Client: I have a nanobody design against an anti-sigma factor antagonist from an unclassified Streptomyces.

Target sequence: MAKKETKGTDQAVQAGLLSVVTTVDAGIRVVSPTGEIDQQTSEPLRQALDATAPPGPRVVADMSGVSFMDSTGINILIAAHRDLAEAGGWLRLAAPTGPVLHTIRLVGIDTVIDCHDTLRQALNT

Starting nanobody: EVQLVESGGGVVQPGGSLRLSCVASRIKVSETGTAWYRQTPGNQRDWLATILLLGMKFYADSVKGRFTVSRDNAKNTVYLQMNSLRPEDTALYYCRDSLYDYWGQGTLVTVSS

This is the structural model for those sequences.
């Protein structure tokens, strides 16, 4: 597993890193984390979901790249849901899979935060 | 295999109170989320309240401030305390586990003057 090892490139992959990309689709902020969400990795996600960030408080979190999420991730999504709703917007989740989908259902998050099978569905609802 | 049994429904006057129970078997209420819904004939089930696995609680706007969801792990039971009941609260009330989509049989609440 990658730590400081490299395999034919200078780009070492550090396990457990979270990368967050934010794009905008018709005034909707699309926040796309990739990797694992836990206490050590979560700050970029928290910042990307900030209710005061441009262009406004309508946000889709594209979960398709998330391979693991613990209670820290759950709490971030809950806080974002509340903050965005209070700002007049909303949070929707798109495309969680594998253990992340199981966690979302086990906790009950999908009864509270709209969760869609695809990014397209979350954007067009 | 999983069973959810709702009880505590009945007839009550407007402004009254009822406490519904959802007793689970073959699943522990401490290990999943539980949600309450209600349904009138010919309509979809309306979500009312959720208690998440971790204990946080959420409510639909129509019941916020009047209904409280809670959980007693020792009795493997989730409750819905319903206060300030109105005629429009008349419905069949269901609980649902959040993981497996099991539903109870429902318990009828009638609010009539």
């Amino acid at each position: 597993m990658a730590k400081k090892e490299t395999k034919g490139t200078d780009q070492a992959v550090q396990a457990g890193l979270l990368s967050v990309v934010t794009t905008v689709d018709a005034g909707i902020r699309v926040v796309s984390p990739t990797g694992e969400i836990d206490q050590q990795t979560s700050e970029p996600l928290r910042q990307a979901l900030d209710a005061t960030a441009p262009p406004g408080p309508r946000v889709v979190a594209d979960m398709s790249g998330v391979s693991f999420m613990d209670s820290t991730g759950i709490n971030i999504l809950i806080a974002a849901h509340r903050d965005l709703a209070e700002a007049g917007g909303w949070l929707r989740l798109a495309a969680p899979t594998g253990p992340v989908l199981h966690t979302i259902r086990l906790v009950g998050i999908d009864t509270v935060i709209d969760c869609h099978d695809t990014l397209r569905q979350a954007l067009n609802t | 295999e999983v069973q959810l049994v709702e009880s505590g429904g009945g007839v009550v006057q407007p402004g009254g109170s009822l406490r519904l129970s959802c007793v689970a078997s073959r699943i522990k209420v401490s290990e999943t989320g539980t949600a309450w819904y209600r349904q009138t004939p010919g309509n979809q089930r309306d979500w009312l309240a959720t208690i998440l696995l971790l204990g946080m609680k959420f409510y639909a706007d129509s019941v916020k401030g009047r209904f409280t969801v809670s959980r007693d792990n020792a009795k493997n039971t989730v409750y819905l305390q319903m206060n300030s009941l109105r005629p429009e609260d008349t419905a069949l009330y269901y609980c649902r586990d959040s993981l497996y989509d099991y539903w109870g049989q429902g318990t009828l609440v009638t609010v009539s003057s």

How does it sit?

Consultant: All structures and binding effects here are computed, not measured. Numbering is sequential along each chain, not by antibody convention. The nanobody's CDR loops surround a helix end and short turn, target residues R105 to I109. CDR1 and CDR3 hydrogen-bond to the backbone there, while CDR2 covers nonpolar side chains, including the target's I78, V107 and V112. This design is our first reference.

Client: What does T32→S + L53→I do?

Consultant: The mutant is a far poorer predicted binder. In the reference, T32 in CDR1 hydrogen-bonds to the target's L106 backbone, and L53 in CDR2 rests against L106 and V107. Both mutations are conservative, yet no reliable pose emerges, so contacts cannot explain the loss.

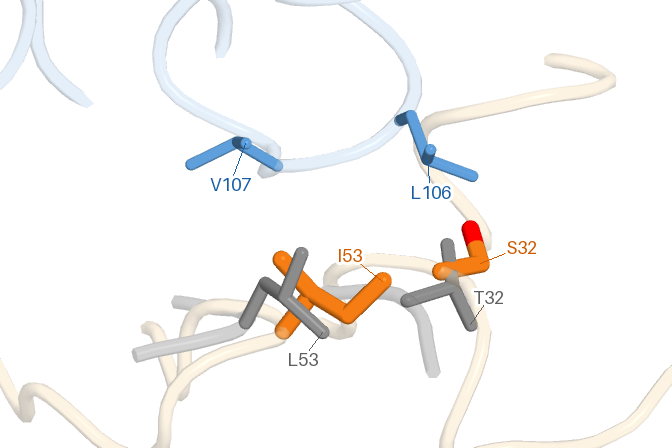
T32→S + L53→I beside target L106 and V107, with old side chains gray, new ones orange and target residues blue. Here and below, any dashes link polar atoms that lie close in one sampled model; the discussion ignores those that don't recur across predictions.

Client: And L52→I + S98→L?

Consultant: Again a far poorer predicted binder, with no dependable placement. L52 in CDR2 lies across the target's V107, G108 and I109, and S98 in CDR3 hydrogen-bonds to its R105 backbone. Leucine lacks serine's hydroxyl, and isoleucine branches nearer the backbone than leucine; either could matter.

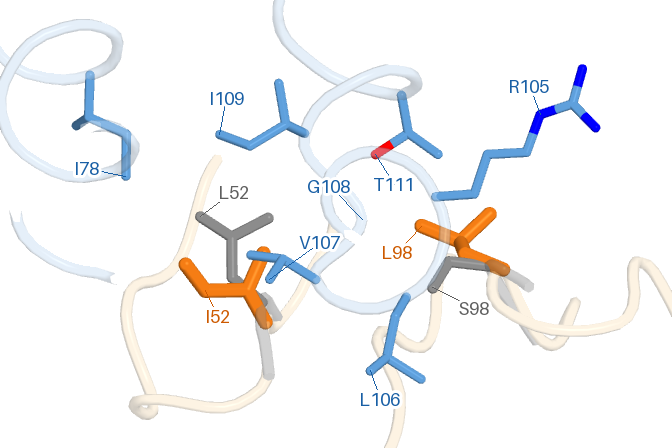
L52→I + S98→L overlaid on the reference pose, near target R105 to I109.

Client: What about M56→E + F58→L?

Consultant: That is a poorer predicted binder. Both CDR2 residues touch the target's I78, and F58 also reaches R82 and V112. The mutations add charge and remove an aromatic ring, but the pose is too uncertain to say which matters.

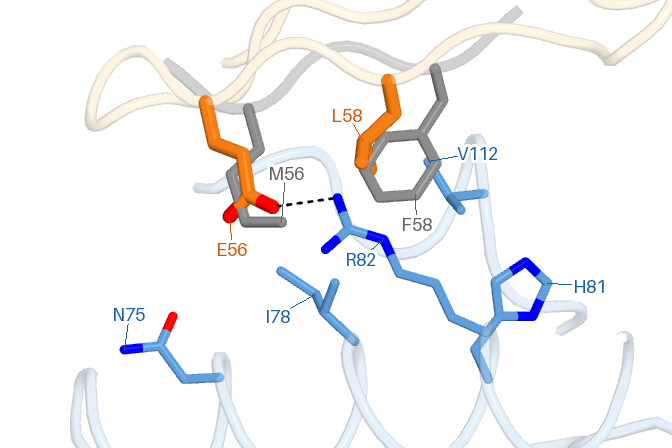
M56→E + F58→L near target I78, R82 and V112.

Client: How does L53→W + M56→Y fare?

Consultant: It is a much poorer predicted binder. Large rings replace aliphatic side chains that lay against the target's L106, V107 and I78. Crowding is plausible, though no trustworthy pose shows it.

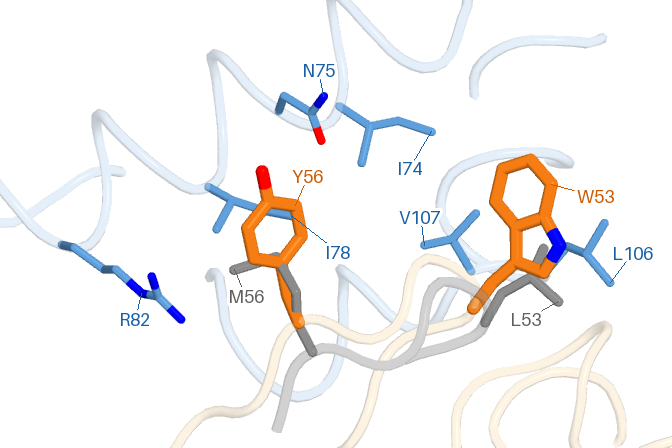
L53→W + M56→Y near target I78, L106 and V107.

Client: What happens with L53→I + L54→W + K57→P?

Consultant: This is a far better predicted binder and becomes the reference, with all three CDR2 mutations. I53 keeps leucine's packing and its backbone hydrogen bond to the target's V107. L54 had no consistent contact, whereas W54 meets the target's S71, I74 and V107. K57 only grazed R82, and P57 makes no lasting contact. I suspect tryptophan helps by covering more nonpolar surface, and proline may stiffen the loop, but neither is isolated.

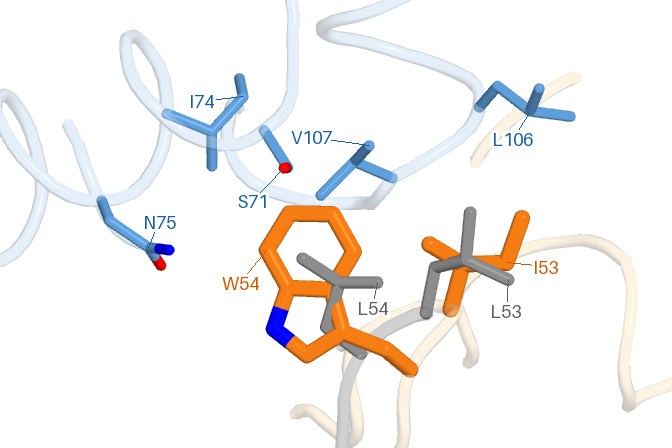
L53→I and L54→W near target S71, I74, L106 and V107.

Client: From that reference, what about A35→Y + T50→S?

Consultant: We get a far poorer predicted binder that finds no convincing pose. A35 in CDR1 sits against the target's T111, while T50 in CDR2 hydrogen-bonds to T111 and touches V112. Tyrosine may not fit alanine's space, and serine gives up threonine's methyl group.

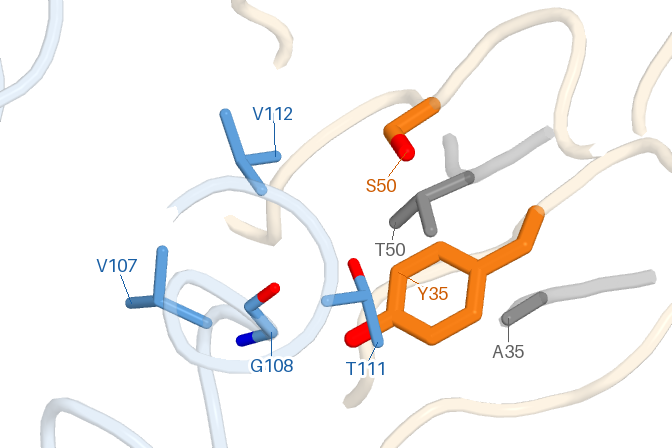
A35→Y + T50→S near target T111 and V112.

Client: And L52→S + F58→L?

Consultant: Also a far poorer predicted binder. Both side chains shrink, plausibly uncovering the target's V107 to I109 turn and its I78 and V112. With the placement unresolved, that remains an inference.

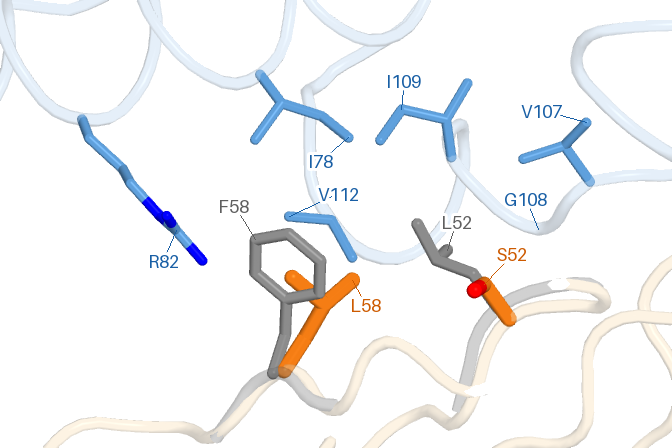
L52→S + F58→L overlaid on the reference pose, near target I78, R82, V107 to I109 and V112.

Client: How about G33→F + L52→R + L99→H?

Consultant: The result is a much poorer predicted binder, without a reliable pose. G33 in CDR1 makes a backbone-to-backbone hydrogen bond with the target's L106, an approach that may leave no room for a side chain. Arginine brings charge to the nonpolar turn, and histidine adds polarity where L99 in CDR3 lay against the target's H102, R105 and L106.

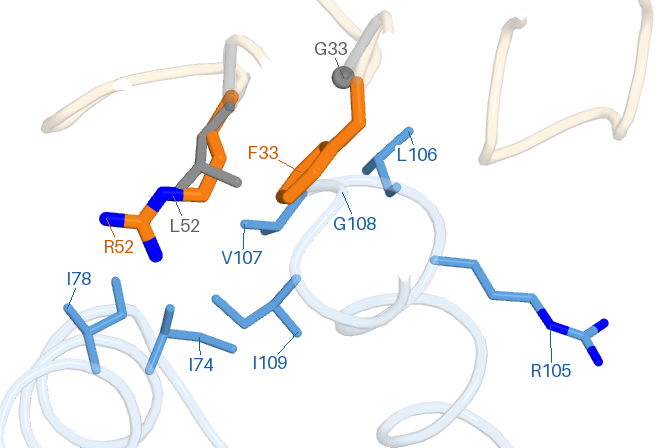
G33→F and L52→R overlaid on the reference pose, near target R105 to I109.

Client: What does W54→S + L99→V give?

Consultant: A far poorer predicted binder. Serine could hardly span the target's S71, I74 and V107 as tryptophan does, and valine has less reach toward H102, R105 and L106. Lost packing is a reasonable guess, as the new arrangement is uncertain.

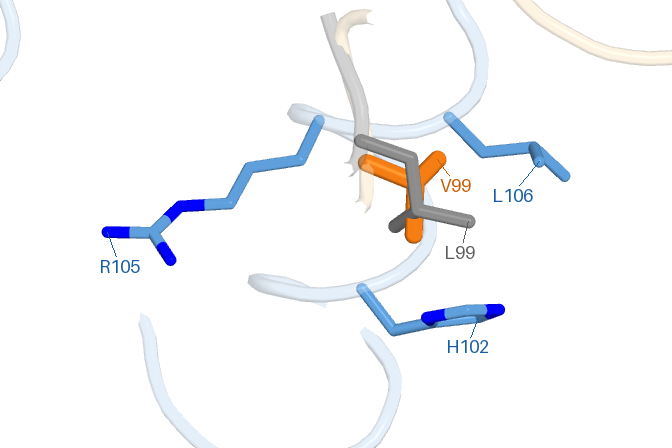
L99→V beside target H102, R105 and L106.

Client: And G33→E + L52→V?

Consultant: This too is a far poorer predicted binder, with no settled position. Glutamate puts bulk and charge beside the hydrogen bond to the target's L106, and valine may fall short of the turn that leucine covers.

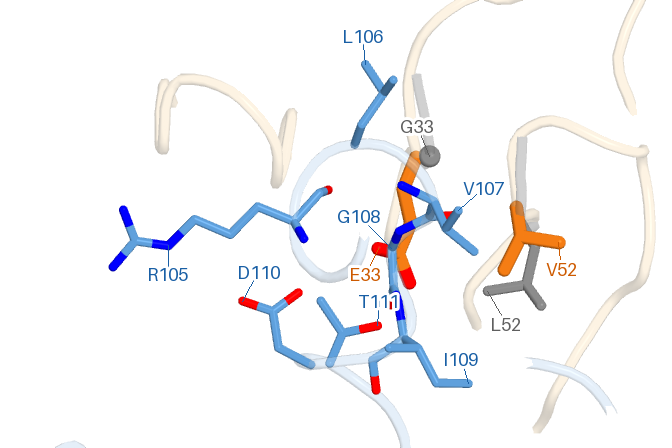
G33→E + L52→V overlaid on the reference pose, near target R105 to T111.

Client: What about G33→A + T50→R + M56→Q?

Consultant: It comes out a much poorer predicted binder. Alanine adds a methyl near the target's L106, long, charged arginine replaces the compact partner of T111, and glutamine brings polarity beside I78. No credible pose separates their effects.

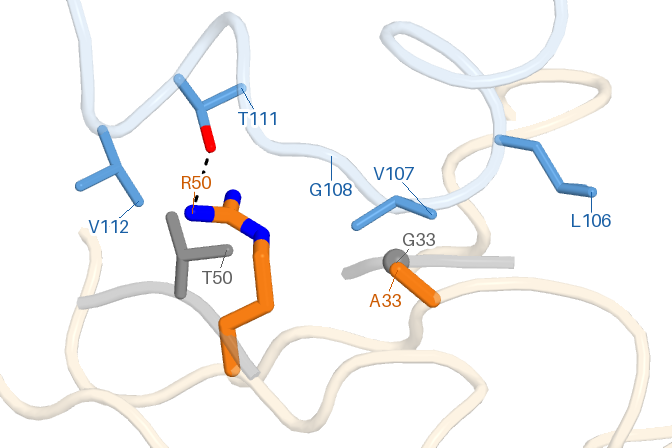
G33→A and T50→R near target L106 to G108, T111 and V112.

Client: How does T50→I + L52→F compare?

Consultant: It is a far poorer predicted binder, and its placement is doubtful. Isoleucine cannot make threonine's hydrogen bond to the target's T111, and phenylalanine may be too broad for the turn. Adding hydrophobic bulk is apparently not enough.

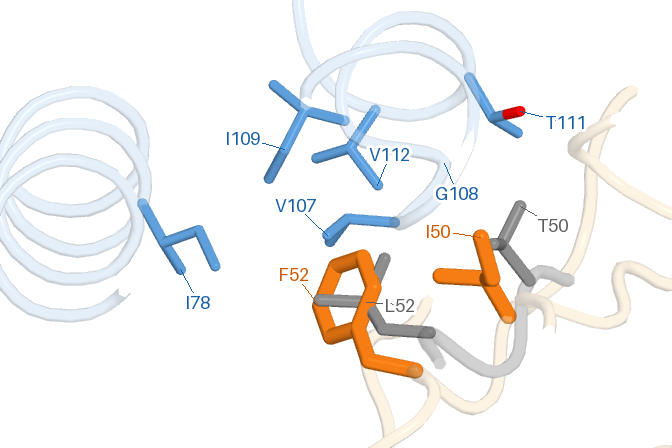
T50→I + L52→F near target V107 to I109, T111 and V112.

Client: And G33→A + L52→F + W54→F?

Consultant: Another far poorer predicted binder with no dependable pose. Positions 33 and 52 grow against the target's helix end and turn, while 54 offers I74 and V107 a smaller ring. The fit may be sensitive to shape, but the mutations cannot be judged separately.

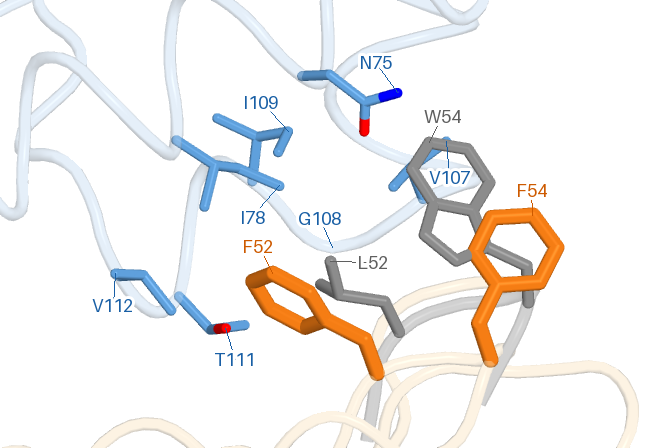
L52→F and W54→F near target I78 and V107 to I109.

Client: What happens with E31→Y + F58→E?

Consultant: The mutant is a far poorer predicted binder. Position 31 in CDR1 only brushes the target's L106, before and after. E58 still touches I78 and V112 and forms a salt bridge with R82. The nanobody's T32 gains a hydrogen bond to the L106 backbone and its W47 meets V112, but L52 loses I109. Perhaps the salt bridge cannot repay trading an aromatic ring for a charge against nonpolar residues.

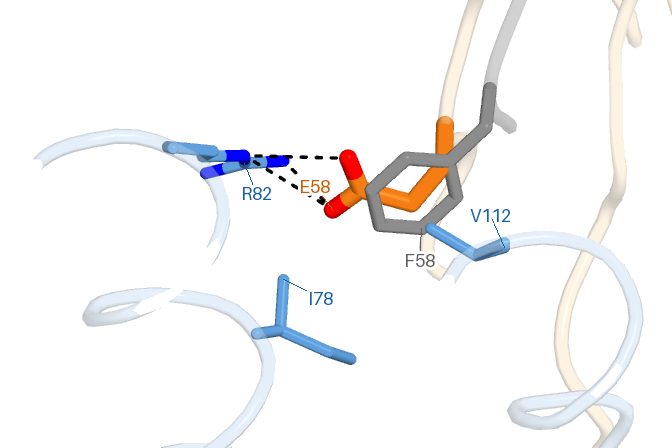
F58→E beside target I78, R82 and V112.

Client: And E31→D + M56→E?

Consultant: That is a better predicted binder, and both mutations enter the reference. D31 still just skims the target's L106. Position 56 exchanges packing against I78 for a salt bridge with R82. The nanobody's T32 gains its bond to the L106 backbone, while W54 loses S71. Charge pairing is the likeliest benefit, though it is not isolated. M56→E also appeared in a poorer mutant, but alongside F58→L; here the phenylalanine stays.

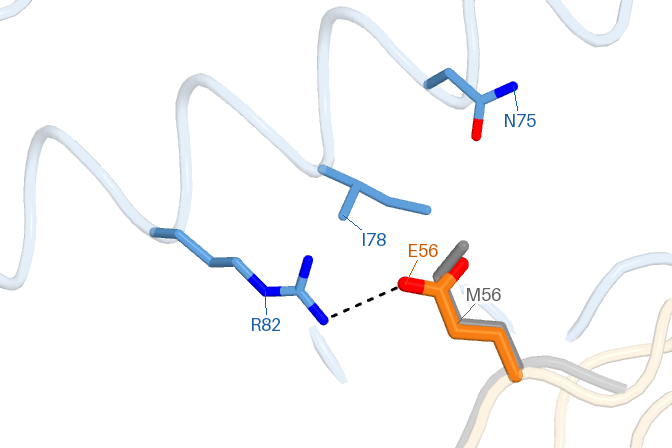
M56→E near target N75, I78 and R82.

Client: What does I53→L + L99→Y do?

Consultant: It makes a better predicted binder, which becomes the reference. The restored L53 keeps the same contacts with the target's L106 and V107. Y99 meets H102, R105 and L106, as leucine did, and the nanobody's T32 loses its hydrogen bond. The contacts don't explain the gain, although a ring might lie well against histidine and arginine.

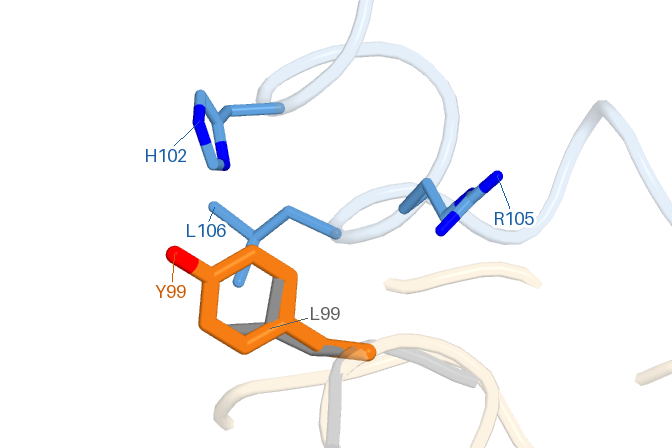
L99→Y beside target H102, R105 and L106.

Client: How about T32→E + T50→Q + E56→N?

Consultant: This is a far poorer predicted binder. E32 leans on the target's L106, which threonine only grazed. Q50 keeps the T111 hydrogen bond and V112 contact, and adds packing on G108 and T111. The nanobody's W47 picks up T111 and W54 regains S71. However, neutral N56 loses the R82 salt bridge, A35 leaves T111, and S98 loses its bond to the R105 backbone. Those losses probably outweigh the extra packing.

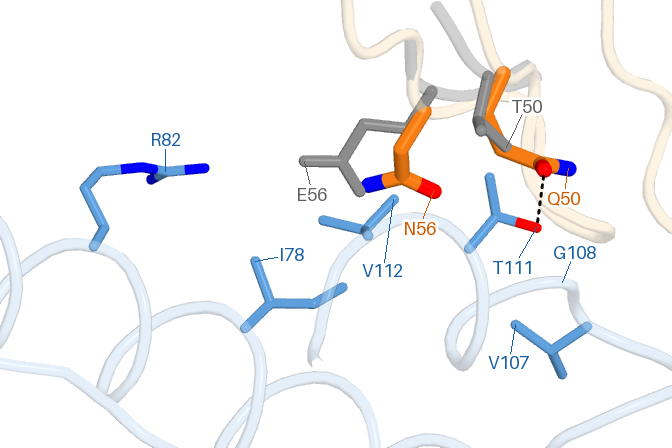
T50→Q and E56→N near target R82, G108, T111 and V112.

Client: Which design is best overall?

Consultant: The reference with E31→D + L54→W + M56→E + K57→P + L99→Y, and position 53 back to leucine. It is a far better predicted binder than the start, with a confidently modelled interface.

Final nanobody: EVQLVESGGGVVQPGGSLRLSCVASRIKVSDTGTAWYRQTPGNQRDWLATILLWGEPFYADSVKGRFTVSRDNAKNTVYLQMNSLRPEDTALYYCRDSYYDYWGQGTLVTVSS

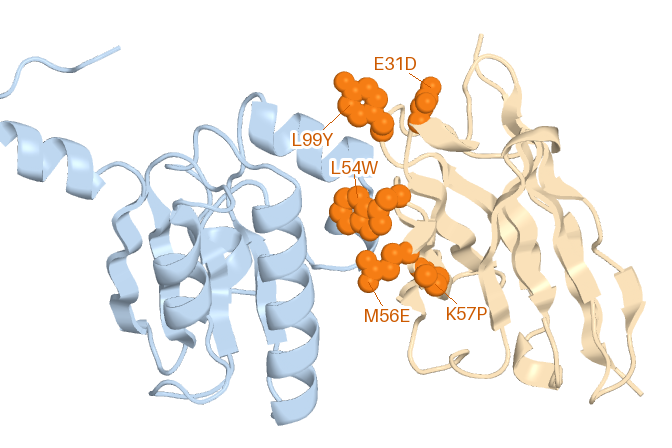
The final complex, with the target pale blue, the nanobody pale orange and side chains that differ from the start as orange spheres.

Client: So what does this target want from a binder?

Consultant: The predictions favor a close fit around its helix end and turn. Nanobody G33, L53 and S98 hydrogen-bond to the backbone of target L106, V107 and R105, respectively. L52 covers the turn, while small A35 and hydroxyl-bearing T50 meet target T111. Position 53 accepts leucine or isoleucine.

Around that core, they favor aromatic side chains: W54 against target I74 and V107, F58 against I78 and V112, and Y99 against H102, R105 and L106. A negative charge facing target R82 is favored at 56, with the ring kept at 58.

They argue against adding a side chain at 33, enlarging 35, replacing T50, L52 or F58, and shrinking 54 or 99. Because every mutant combines mutations, these are patterns across designs, not isolated effects.